User: The target is an SRPBCC family protein: MIAFEGPEVILGISKEDLKSEVQDLANIGKLLPEGAVKDFSSKGDKCSFKVKGGVSIHLEKDSENLHENVLIRMRTIVPTPVKFSLEVVATETENGCKCNVRSDADLNPFTRMMVEPALKSLFEEMSEGMKKRFPI

The starting antibody Fv, numbered sequentially along each chain, is: VH: EVQLVESGGGLVQPGGSLRLSCAASGYTPYLVGLNWVRQAPGKGLEWVGRIALNNGLTQYSGKFKGRFTISADTSKNTAYLQMNSLRAEDTAVYYCARVDFNYEEEVEVWGQGTLVTVSS VL: DIQMTQSPSSLSASVGDRVTITCRSSQSIDDDDDPKYLEWYQQKPGKAPKLLIYKVSTLQSGVPSRFSGSGSGTDFTLTISSLQPEDFATYYCFQLTYYSSTFGQGTKVEIK

Predicted structure:
Amino acid sequence: MIAFEGPEVILGISKEDLKSEVQDLANIGKLLPEGAVKDFSSKGDKCSFKVKGGVSIHLEKDSENLHENVLIRMRTIVPTPVKFSLEVVATETENGCKCNVRSDADLNPFTRMMVEPALKSLFEEMSEGMKKRFPI
Amino acid sequence: EVQLVESGGGLVQPGGSLRLSCAASGYTPYLVGLNWVRQAPGKGLEWVGRIALNNGLTQYSGKFKGRFTISADTSKNTAYLQMNSLRAEDTAVYYCARVDFNYEEEVEVWGQGTLVTVSS
Amino acid sequence: DIQMTQSPSSLSASVGDRVTITCRSSQSIDDDDDPKYLEWYQQKPGKAPKLLIYKVSTLQSGVPSRFSGSGSGTDFTLTISSLQPEDFATYYCFQLTYYSSTFGQGTKVEIK
Repeated sequence: MIAFEGPEVILGISKEDLKSEVQDLANIGKLLPEGAVKDFSSKGDKCSFKVKGGVSIHLEKDSENLHENVLIRMRTIVPTPVKFSLEVVATETENGCKCNVRSDADLNPFTRMMVEPALKSLFEEMSEGMKKRFPI
Repeated sequence: EVQLVESGGGLVQPGGSLRLSCAASGYTPYLVGLNWVRQAPGKGLEWVGRIALNNGLTQYSGKFKGRFTISADTSKNTAYLQMNSLRAEDTAVYYCARVDFNYEEEVEVWGQGTLVTVSS
Repeated sequence: DIQMTQSPSSLSASVGDRVTITCRSSQSIDDDDDPKYLEWYQQKPGKAPKLLIYKVSTLQSGVPSRFSGSGSGTDFTLTISSLQPEDFATYYCFQLTYYSSTFGQGTKVEIK
């Protein structure tokens, strides 16, 4: 398992309200700036999108055994060899919350070489999107 | 069904250069990676390097440092191995091995190989 | 670069024999919590190699269950529990790290 951490951001929304926001996967899509991914779609507990390079990633909510500060966890369904989780993690602050996106991945080194730059870019884009949507 | 065709092999003098191609056909691209592997006559396999076609990142065996360069042209779905300052010990069959991802599985496909002979 | 040394370089065996091939790396390829990325390939004369096992011990789809892999640290093993006529070939271990990869020198399995 390899861990990837996105930038930590300070948001003007409470941890509880952010948790409610991210439960609807369409709201996850709204955090992505234009051009960050292509063809984002969501239905129920599933979403999909294309990363730069044309790979279509399909994710499903995974709500089992969540740590207190994990607001939502999703895991890859397909492609089957590209295995990672995607989590929104937050802690309360006086005027909102402190939040980051993270992943645990089970990728062979060659798959990692292909995927890691896109994941890091995605996390930076999502962090920027959260700041814009939930300003202090 | 993915098929790989290596080409560009042949006879070259020591100190010369040669560019090998690895072209894929019959495939709609997803995440794609490619290794170059060589095998001298009667010898074992030797990893030369790899490229991630989706982002252009490369890695090389230290044995070929500075002499071999891997590149790709994604519009042609083709990877290249540029070999410079060739030596007799570079005589080998050069394989490309492509790793593709579809929805259900990782697919690994090898080409037939192309022979490079470095001889005076 | 990591070097991979296979043992033996060749062996002769009969159909039905149990065959063990070892591969030793010059330095550990393990991380504390990460799975090992070591593969085993089979190659028959005039053919490209075929992947048998990845992540030390996981069989590739379509590979018979008589093949198994094990190991940790610097020492890895491929076992064929009951050798079949189609198993006479040369076998290679192959290590992957984030930065490079290396084949072992190969082990030729011949009919006795």

Advisor: Every structure and binding outcome here comes from computation rather than experiment.

User: Heavy-chain Glu105 grazes target Pro81, while light-chain Tyr98 rests against target Arg112 and hydrogen-bonds to Glu116. Does heavy-chain p.Glu105Lys / light-chain p.Tyr98Arg improve the interface?

Advisor: No, predicted binding is about the same, so the start remains the running best. Light-chain Arg98 forms a salt bridge with target Glu116 but sits beside positive Arg112, so attraction and repulsion may cancel.

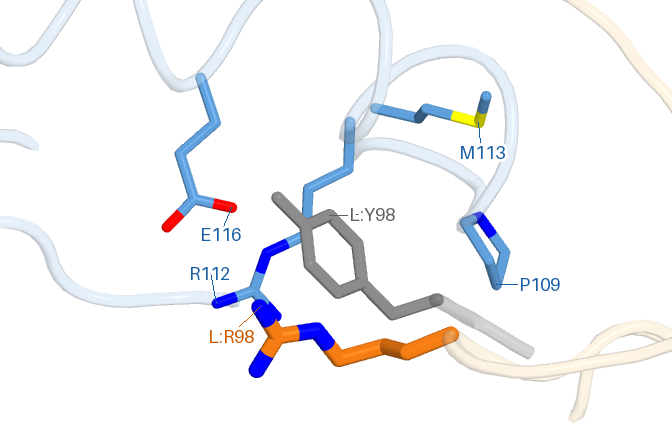
Light-chain p.Tyr98Arg, old side chain gray and new orange, with target Arg112 and Glu116 in blue. Here and below, any dashes link polar atoms that lie close in one sampled model; some don't hold up in repeat predictions, and the text doesn't count them.

User: Heavy-chain Leu34, in CDR-H1, brushes target Phe110. Is p.Leu34Asp predicted to make a better or a worse binder?

Advisor: A better one, as modelled, and it becomes the running best. The aspartate also hardly meets Phe110. Heavy-chain Asn55 gains a hydrogen bond to the target Met114 backbone, while heavy-chain Tyr103 loses one to target Thr80. The benefit may be indirect; the contacts don't explain it.

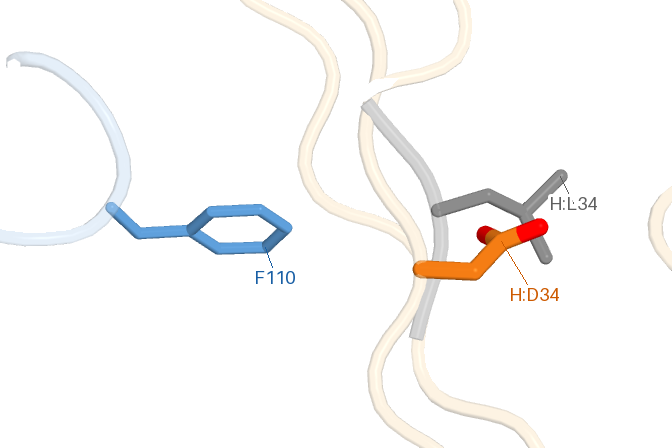
Heavy-chain p.Leu34Asp with target Phe110.

User: Heavy-chain Tyr30 lies against target Gly54 and Val55, light-chain Tyr98 meets target Arg112 and Glu116, and light-chain Ser101 has no stable contact. Is heavy-chain p.Tyr30Phe / light-chain p.Tyr98Arg / light-chain p.Ser101Tyr predicted to bind more poorly than the running best?

Advisor: Yes, its computed binding is worse, and it is dropped. Heavy-chain Phe30 moves to target Pro79, and light-chain Tyr101 hydrogen-bonds to the target Phe110 backbone. Light-chain Arg98 sits by target Arg112 without a compensating salt bridge, a possible cost, though no mutation is isolated.

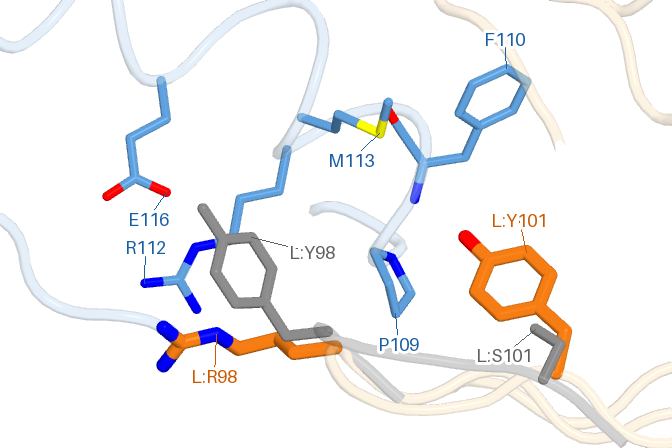
Light-chain p.Tyr98Arg / p.Ser101Tyr with target Phe110, Arg112 and Glu116.

User: Heavy-chain Arg50 lies against target Phe110 and Met113, and heavy-chain Glu106 skims target Pro81 and Asn108. What's the outcome of p.Arg50Phe / p.Glu106Asp?

Advisor: No meaningful shift in predicted binding, so neither is kept. The phenylalanine covers the same two hydrophobic residues, suggesting that the arginine supplies surface more than charge. The shorter aspartate only brushes target Asn108.

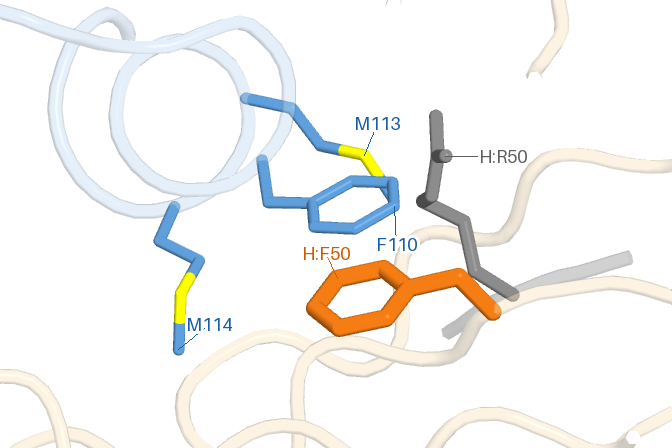
Heavy-chain p.Arg50Phe with target Phe110 and Met113.

User: Does heavy-chain p.Arg50Val / p.Asn55Trp / p.Phe101Trp improve complementarity? Arg50 covers target Phe110 and Met113, Asn55 hydrogen-bonds to the target backbone at Met113 and Met114, and Phe101 contacts target Pro81 and Met114.

Advisor: No, modelled binding is far worse, and all three are dropped. The antibody shifts: its Val50 loses steady contact, Trp55 meets target Val51, Val55 and Met114, and Trp101 moves to target Asn108 and Phe110. Lost hydrogen bonds and two bulky rings may together unseat it.

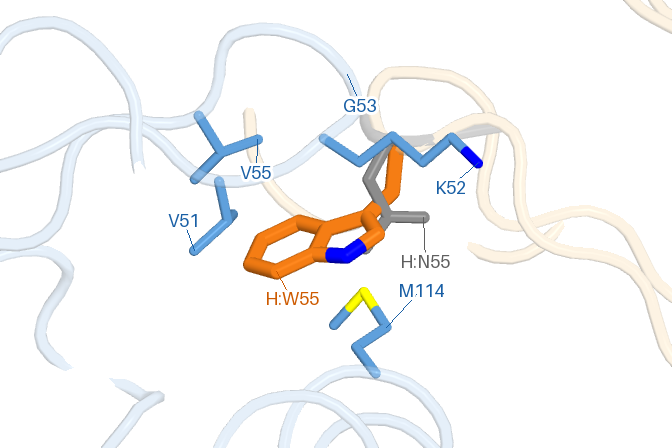
Heavy-chain p.Asn55Trp with target Val51, Val55 and Met114, the old binder laid onto the new pose.

User: Heavy-chain Phe101, in CDR-H3, contacts target Pro81 and Met114. In light-chain CDR-L3, Thr97 grazes target Pro109 and Tyr99 has no lasting contact. Is heavy-chain p.Phe101Val / light-chain p.Thr97Val / light-chain p.Tyr99Arg better or worse?

Advisor: A better binder by prediction, and all three carry forward. Each position keeps its contact pattern, but heavy-chain Val99 now reaches target Met114, and heavy-chain Tyr103 adds contact with target Pro79 and a hydrogen bond to Ser56. Replacing the phenylalanine with a smaller group may let CDR-H3 settle closer, though this trial cannot assign credit.

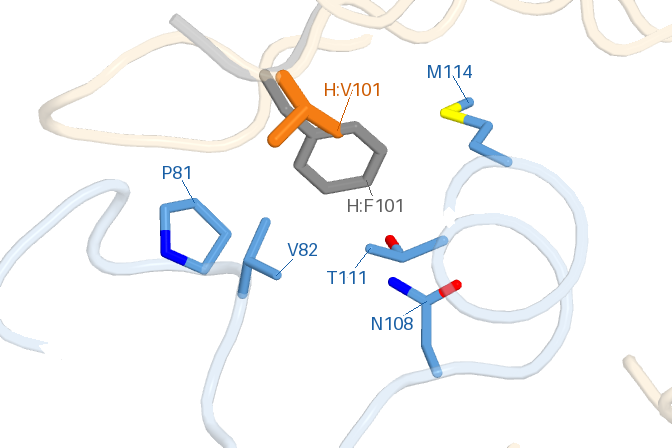
Heavy-chain p.Phe101Val with target Pro81 and Met114.

User: Heavy-chain Arg50 covers target Phe110 and Met113. Heavy-chain Tyr103 lies along target Ser56, Val78 and Pro79, hydrogen-bonding to Ser56 and Thr80. Does p.Arg50Ser / p.Tyr103Gly weaken predicted binding?

Advisor: No, computed binding is comparable, and the running best stands. The serine still meets target Phe110, and the glycine keeps a backbone-to-backbone hydrogen bond with target Thr80. That bond needs no side chain, and new contacts, such as heavy-chain Val101 with target Val82, may offset the missing ring.

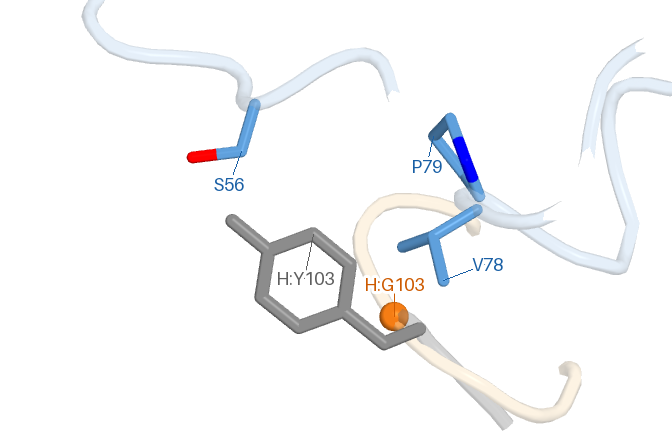
Heavy-chain p.Tyr103Gly with target Ser56, Val78 and Pro79.

User: Heavy-chain Gly33 skims target Phe110 and Met114, and heavy-chain Val101 sits against target Pro81 and Met114. What comes of p.Gly33Pro / p.Val101Asn?

Advisor: A large reduction in predicted binding, so both are dropped. The pose changes, with the proline pressing on target Phe110 and Met114 and the asparagine finding no stable partner. A polar amide probably suits this hydrophobic patch poorly, but proline could also distort CDR-H1.

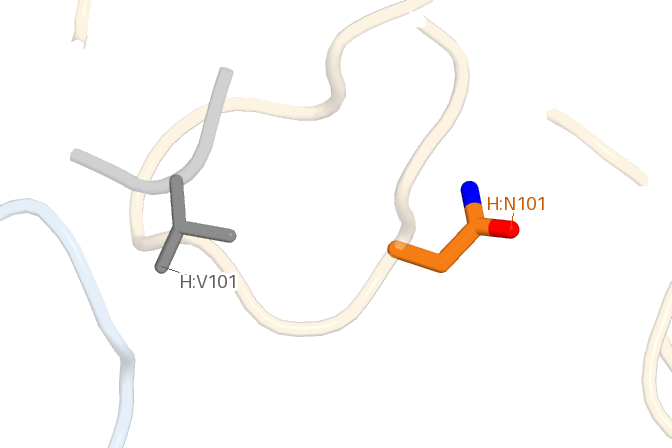
Heavy-chain p.Val101Asn, the old binder laid onto the new pose, with no target residue close enough to draw.

User: Heavy-chain Val32 grazes target Met114, light-chain Val97 grazes target Pro109, and light-chain Tyr98 leans on target Arg112. Does heavy-chain p.Val32Ser / light-chain p.Val97Ser / light-chain p.Tyr98Arg improve the fit?

Advisor: No, expected binding is essentially unchanged, and none is kept. Both serines stay at the margin. The new arginine pairs with target Glu116 but lies near positive Arg112 and Lys120, which may cancel the salt bridge's benefit.

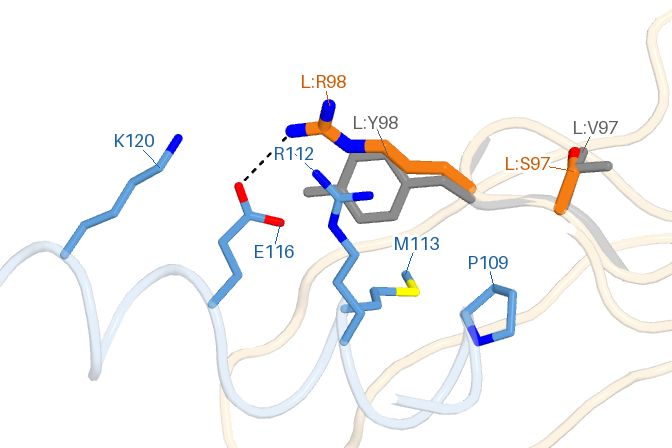
Light-chain p.Tyr98Arg / p.Val97Ser with target Pro109, Arg112, Glu116 and Lys120.

User: Light-chain Val97 only brushes target Pro109. Is the reversion p.Val97Thr better or worse?

Advisor: Neither; predicted binding stays comparable, and valine remains. The similarly shaped threonine brushes Pro109 too, although heavy-chain Tyr103 loses its hydrogen bond to target Ser56. This valine therefore seems unnecessary for the earlier gain.

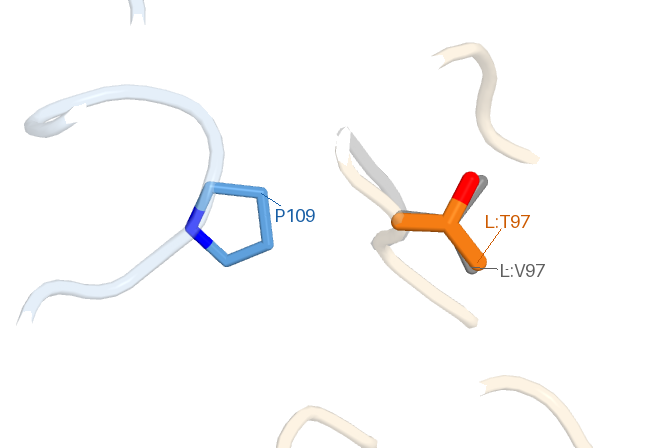
Light-chain p.Val97Thr with target Pro109.

User: Is heavy-chain p.Val32Phe / p.Ala52Trp / p.Leu57Tyr expected to bind more poorly than the running best? Val32 skims target Met114, Ala52 nestles against target Met113 and Met114, and Leu57 contacts target Met113 and Pro117.

Advisor: Yes, far more poorly by prediction, and it is discarded. The antibody cannot be placed reliably, so its new contacts are unknown. Crowding is plausible, especially where tryptophan replaces alanine against the methionines, but any of the three rings could contribute.

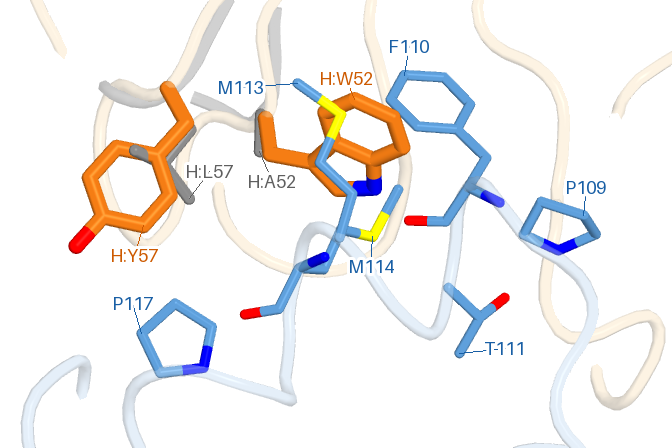
Heavy-chain p.Leu57Tyr / p.Ala52Trp, laid onto the earlier design's pose, with target Met113, Met114 and Pro117.

User: Light-chain Arg99 has no regular partner on the target. What's the outcome of reverting it with p.Arg99Tyr?

Advisor: No meaningful shift in computed binding, so arginine stays. Tyrosine finds no partner either. Since each light-chain reversion is neutral, heavy-chain p.Phe101Val is the likeliest source of the gain those three mutations made together.

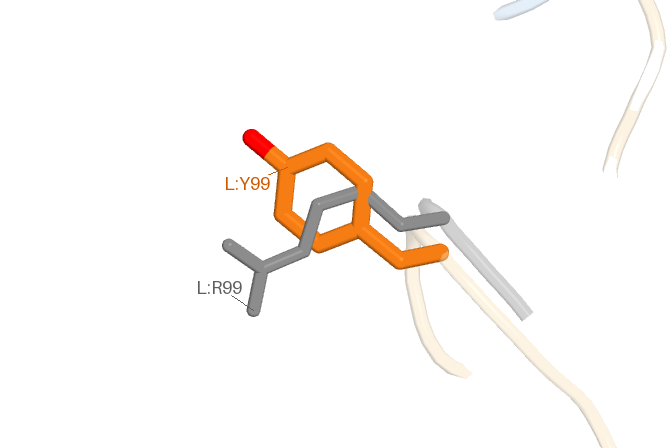
Light-chain p.Arg99Tyr, with no target residue near enough to show.

User: Heavy-chain Val101 rests on target Pro81 and Met114. Does p.Val101Leu improve complementarity?

Advisor: No, predicted binding worsens, and valine stays. Leucine keeps target Met114 but trades Pro81 for Thr111. Heavy-chain Asn55 and Tyr103 lose hydrogen bonds to target Met114 and Ser56, respectively. Valine and leucine are both hydrophobic, so leucine's extra length probably disturbs how the loops sit.

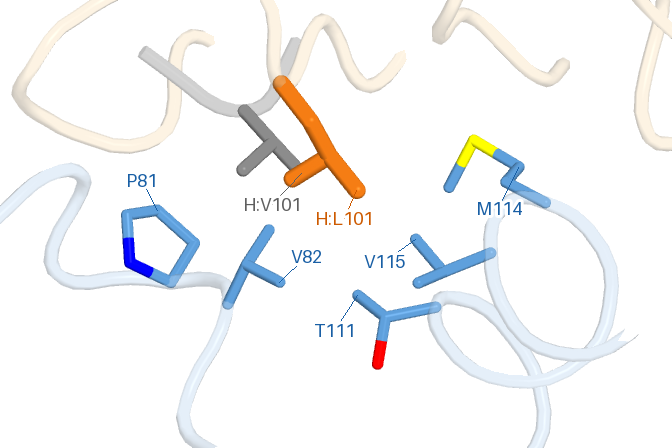
Heavy-chain p.Val101Leu with target Pro81, Thr111 and Met114.

User: Heavy-chain Tyr30 now only grazes target Val55. Is p.Tyr30Gly expected to make a better or a worse binder?

Advisor: Neither; modelled binding is comparable, and tyrosine stays. Glycine lightly meets target Gly53 and Val55, while heavy-chain Tyr103 loses its hydrogen bond to target Ser56 and its contact with Pro79. The ring at this edge appears dispensable.

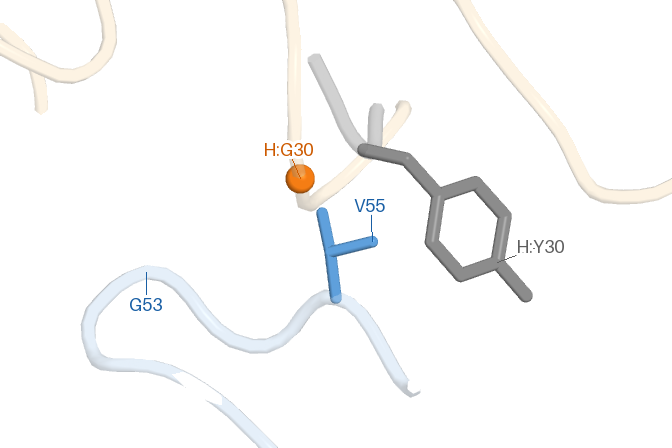
Heavy-chain p.Tyr30Gly with target Gly53 and Val55.

User: Heavy-chain Pro29 makes no consistent contact, and light-chain Val97 skims target Pro109. Is it true that heavy-chain p.Pro29Ser / light-chain p.Val97Ser is predicted to bind more poorly?

Advisor: No, it is predicted to bind more strongly and becomes the running best. Neither serine adds a contact. Light-chain Pro35 reaches target Ile2, heavy-chain Glu106 settles against target Asn108, and light-chain Tyr37 swaps hydrogen bonds with target Asp106 and Leu107 for one to the Asn108 backbone. Small loop adjustments may be responsible. Light-chain Ser97 brings no gain in its earlier combination, but neither mutation is tested alone.

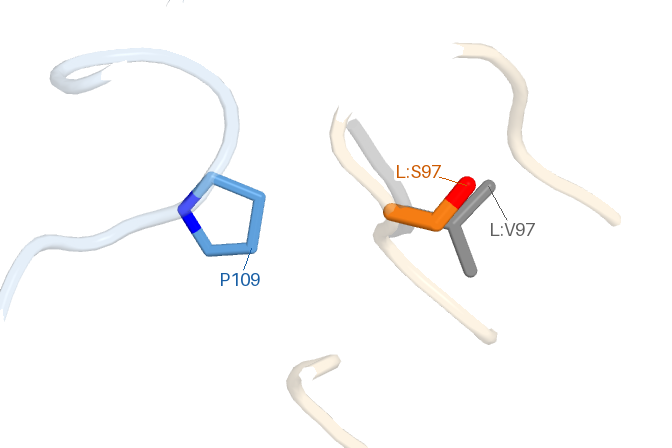
Light-chain p.Val97Ser with target Pro109.

User: Heavy-chain Leu31 lies against target Met114 and Val115, and light-chain Asp33 brushes target Ile2 and Arg112. What's the outcome of heavy-chain p.Leu31Ile / light-chain p.Asp33Glu?

Advisor: No real shift in predicted binding, so neither is kept. The glutamate remains peripheral. The isoleucine keeps both contacts and adds target Val55, but heavy-chain Leu57 and Val101 lose their methionine contacts, perhaps an even trade.

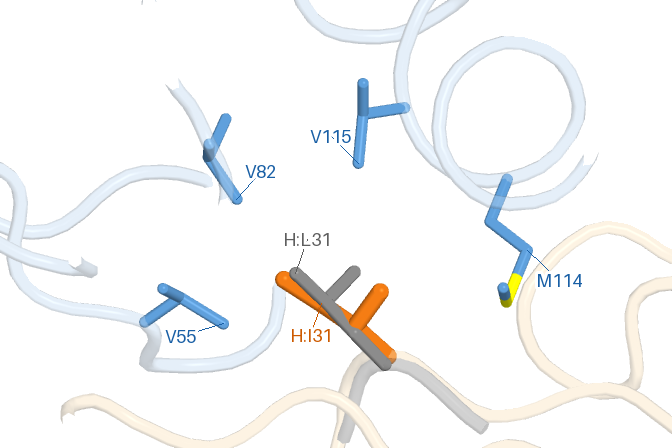
Heavy-chain p.Leu31Ile with target Val55, Met114 and Val115.

User: Which design is best overall?

Advisor: The one carrying heavy-chain p.Pro29Ser / p.Leu34Asp / p.Phe101Val and light-chain p.Thr97Ser / p.Tyr99Arg. It is predicted to bind far better than the start, with a confidently modelled interface: VH: EVQLVESGGGLVQPGGSLRLSCAASGYTSYLVGDNWVRQAPGKGLEWVGRIALNNGLTQYSGKFKGRFTISADTSKNTAYLQMNSLRAEDTAVYYCARVDVNYEEEVEVWGQGTLVTVSS VL: DIQMTQSPSSLSASVGDRVTITCRSSQSIDDDDDPKYLEWYQQKPGKAPKLLIYKVSTLQSGVPSRFSGSGSGTDFTLTISSLQPEDFATYYCFQLSYRSSTFGQGTKVEIK

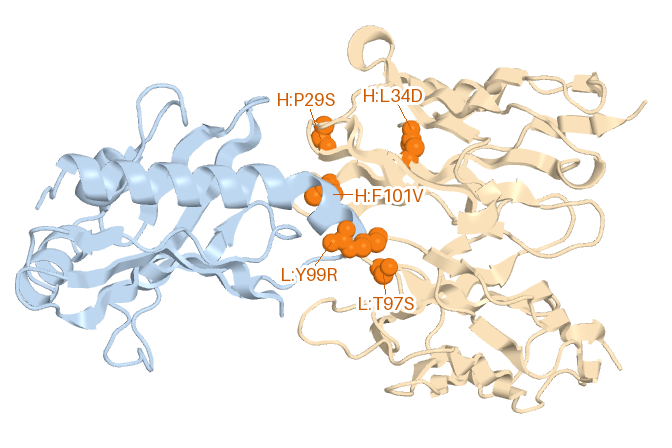
The final complex, target pale blue and binder pale orange, with side chains that differ from the start as orange spheres.

User: What does this target want from a binder?

Advisor: The predictions favor close, compact packing around the target helix bearing Phe110, Met113 and Met114. The clearest preference is a small hydrophobic valine at heavy-chain 101, against target Pro81 and Met114. Aliphatic heavy-chain Leu31, Ala52, Leu57 and Val99 also cover the helix, while the amides of heavy-chain Asn54 and Asn55 hydrogen-bond to its backbone.

Around that core, heavy-chain 103 bonds through its backbone to target Thr80, heavy-chain Glu106 and light-chain Tyr37 hydrogen-bond to target Asn108, and light-chain Lys55 pairs with target Asp106. Heavy-chain Asp34 is favored despite little contact, as is heavy-chain Ser29 together with light-chain Ser97. Heavy-chain 30, 50 and 103 appear to tolerate much smaller side chains.

The predictions argue against larger residues at heavy-chain 101 and, from combined mutations only, against asparagine there, proline at heavy-chain 33, and bulky rings at heavy-chain 32, 52, 55 and 57. Arginine at light-chain 98 shows no advantage, probably because reaching target Glu116 puts its charge beside target Arg112.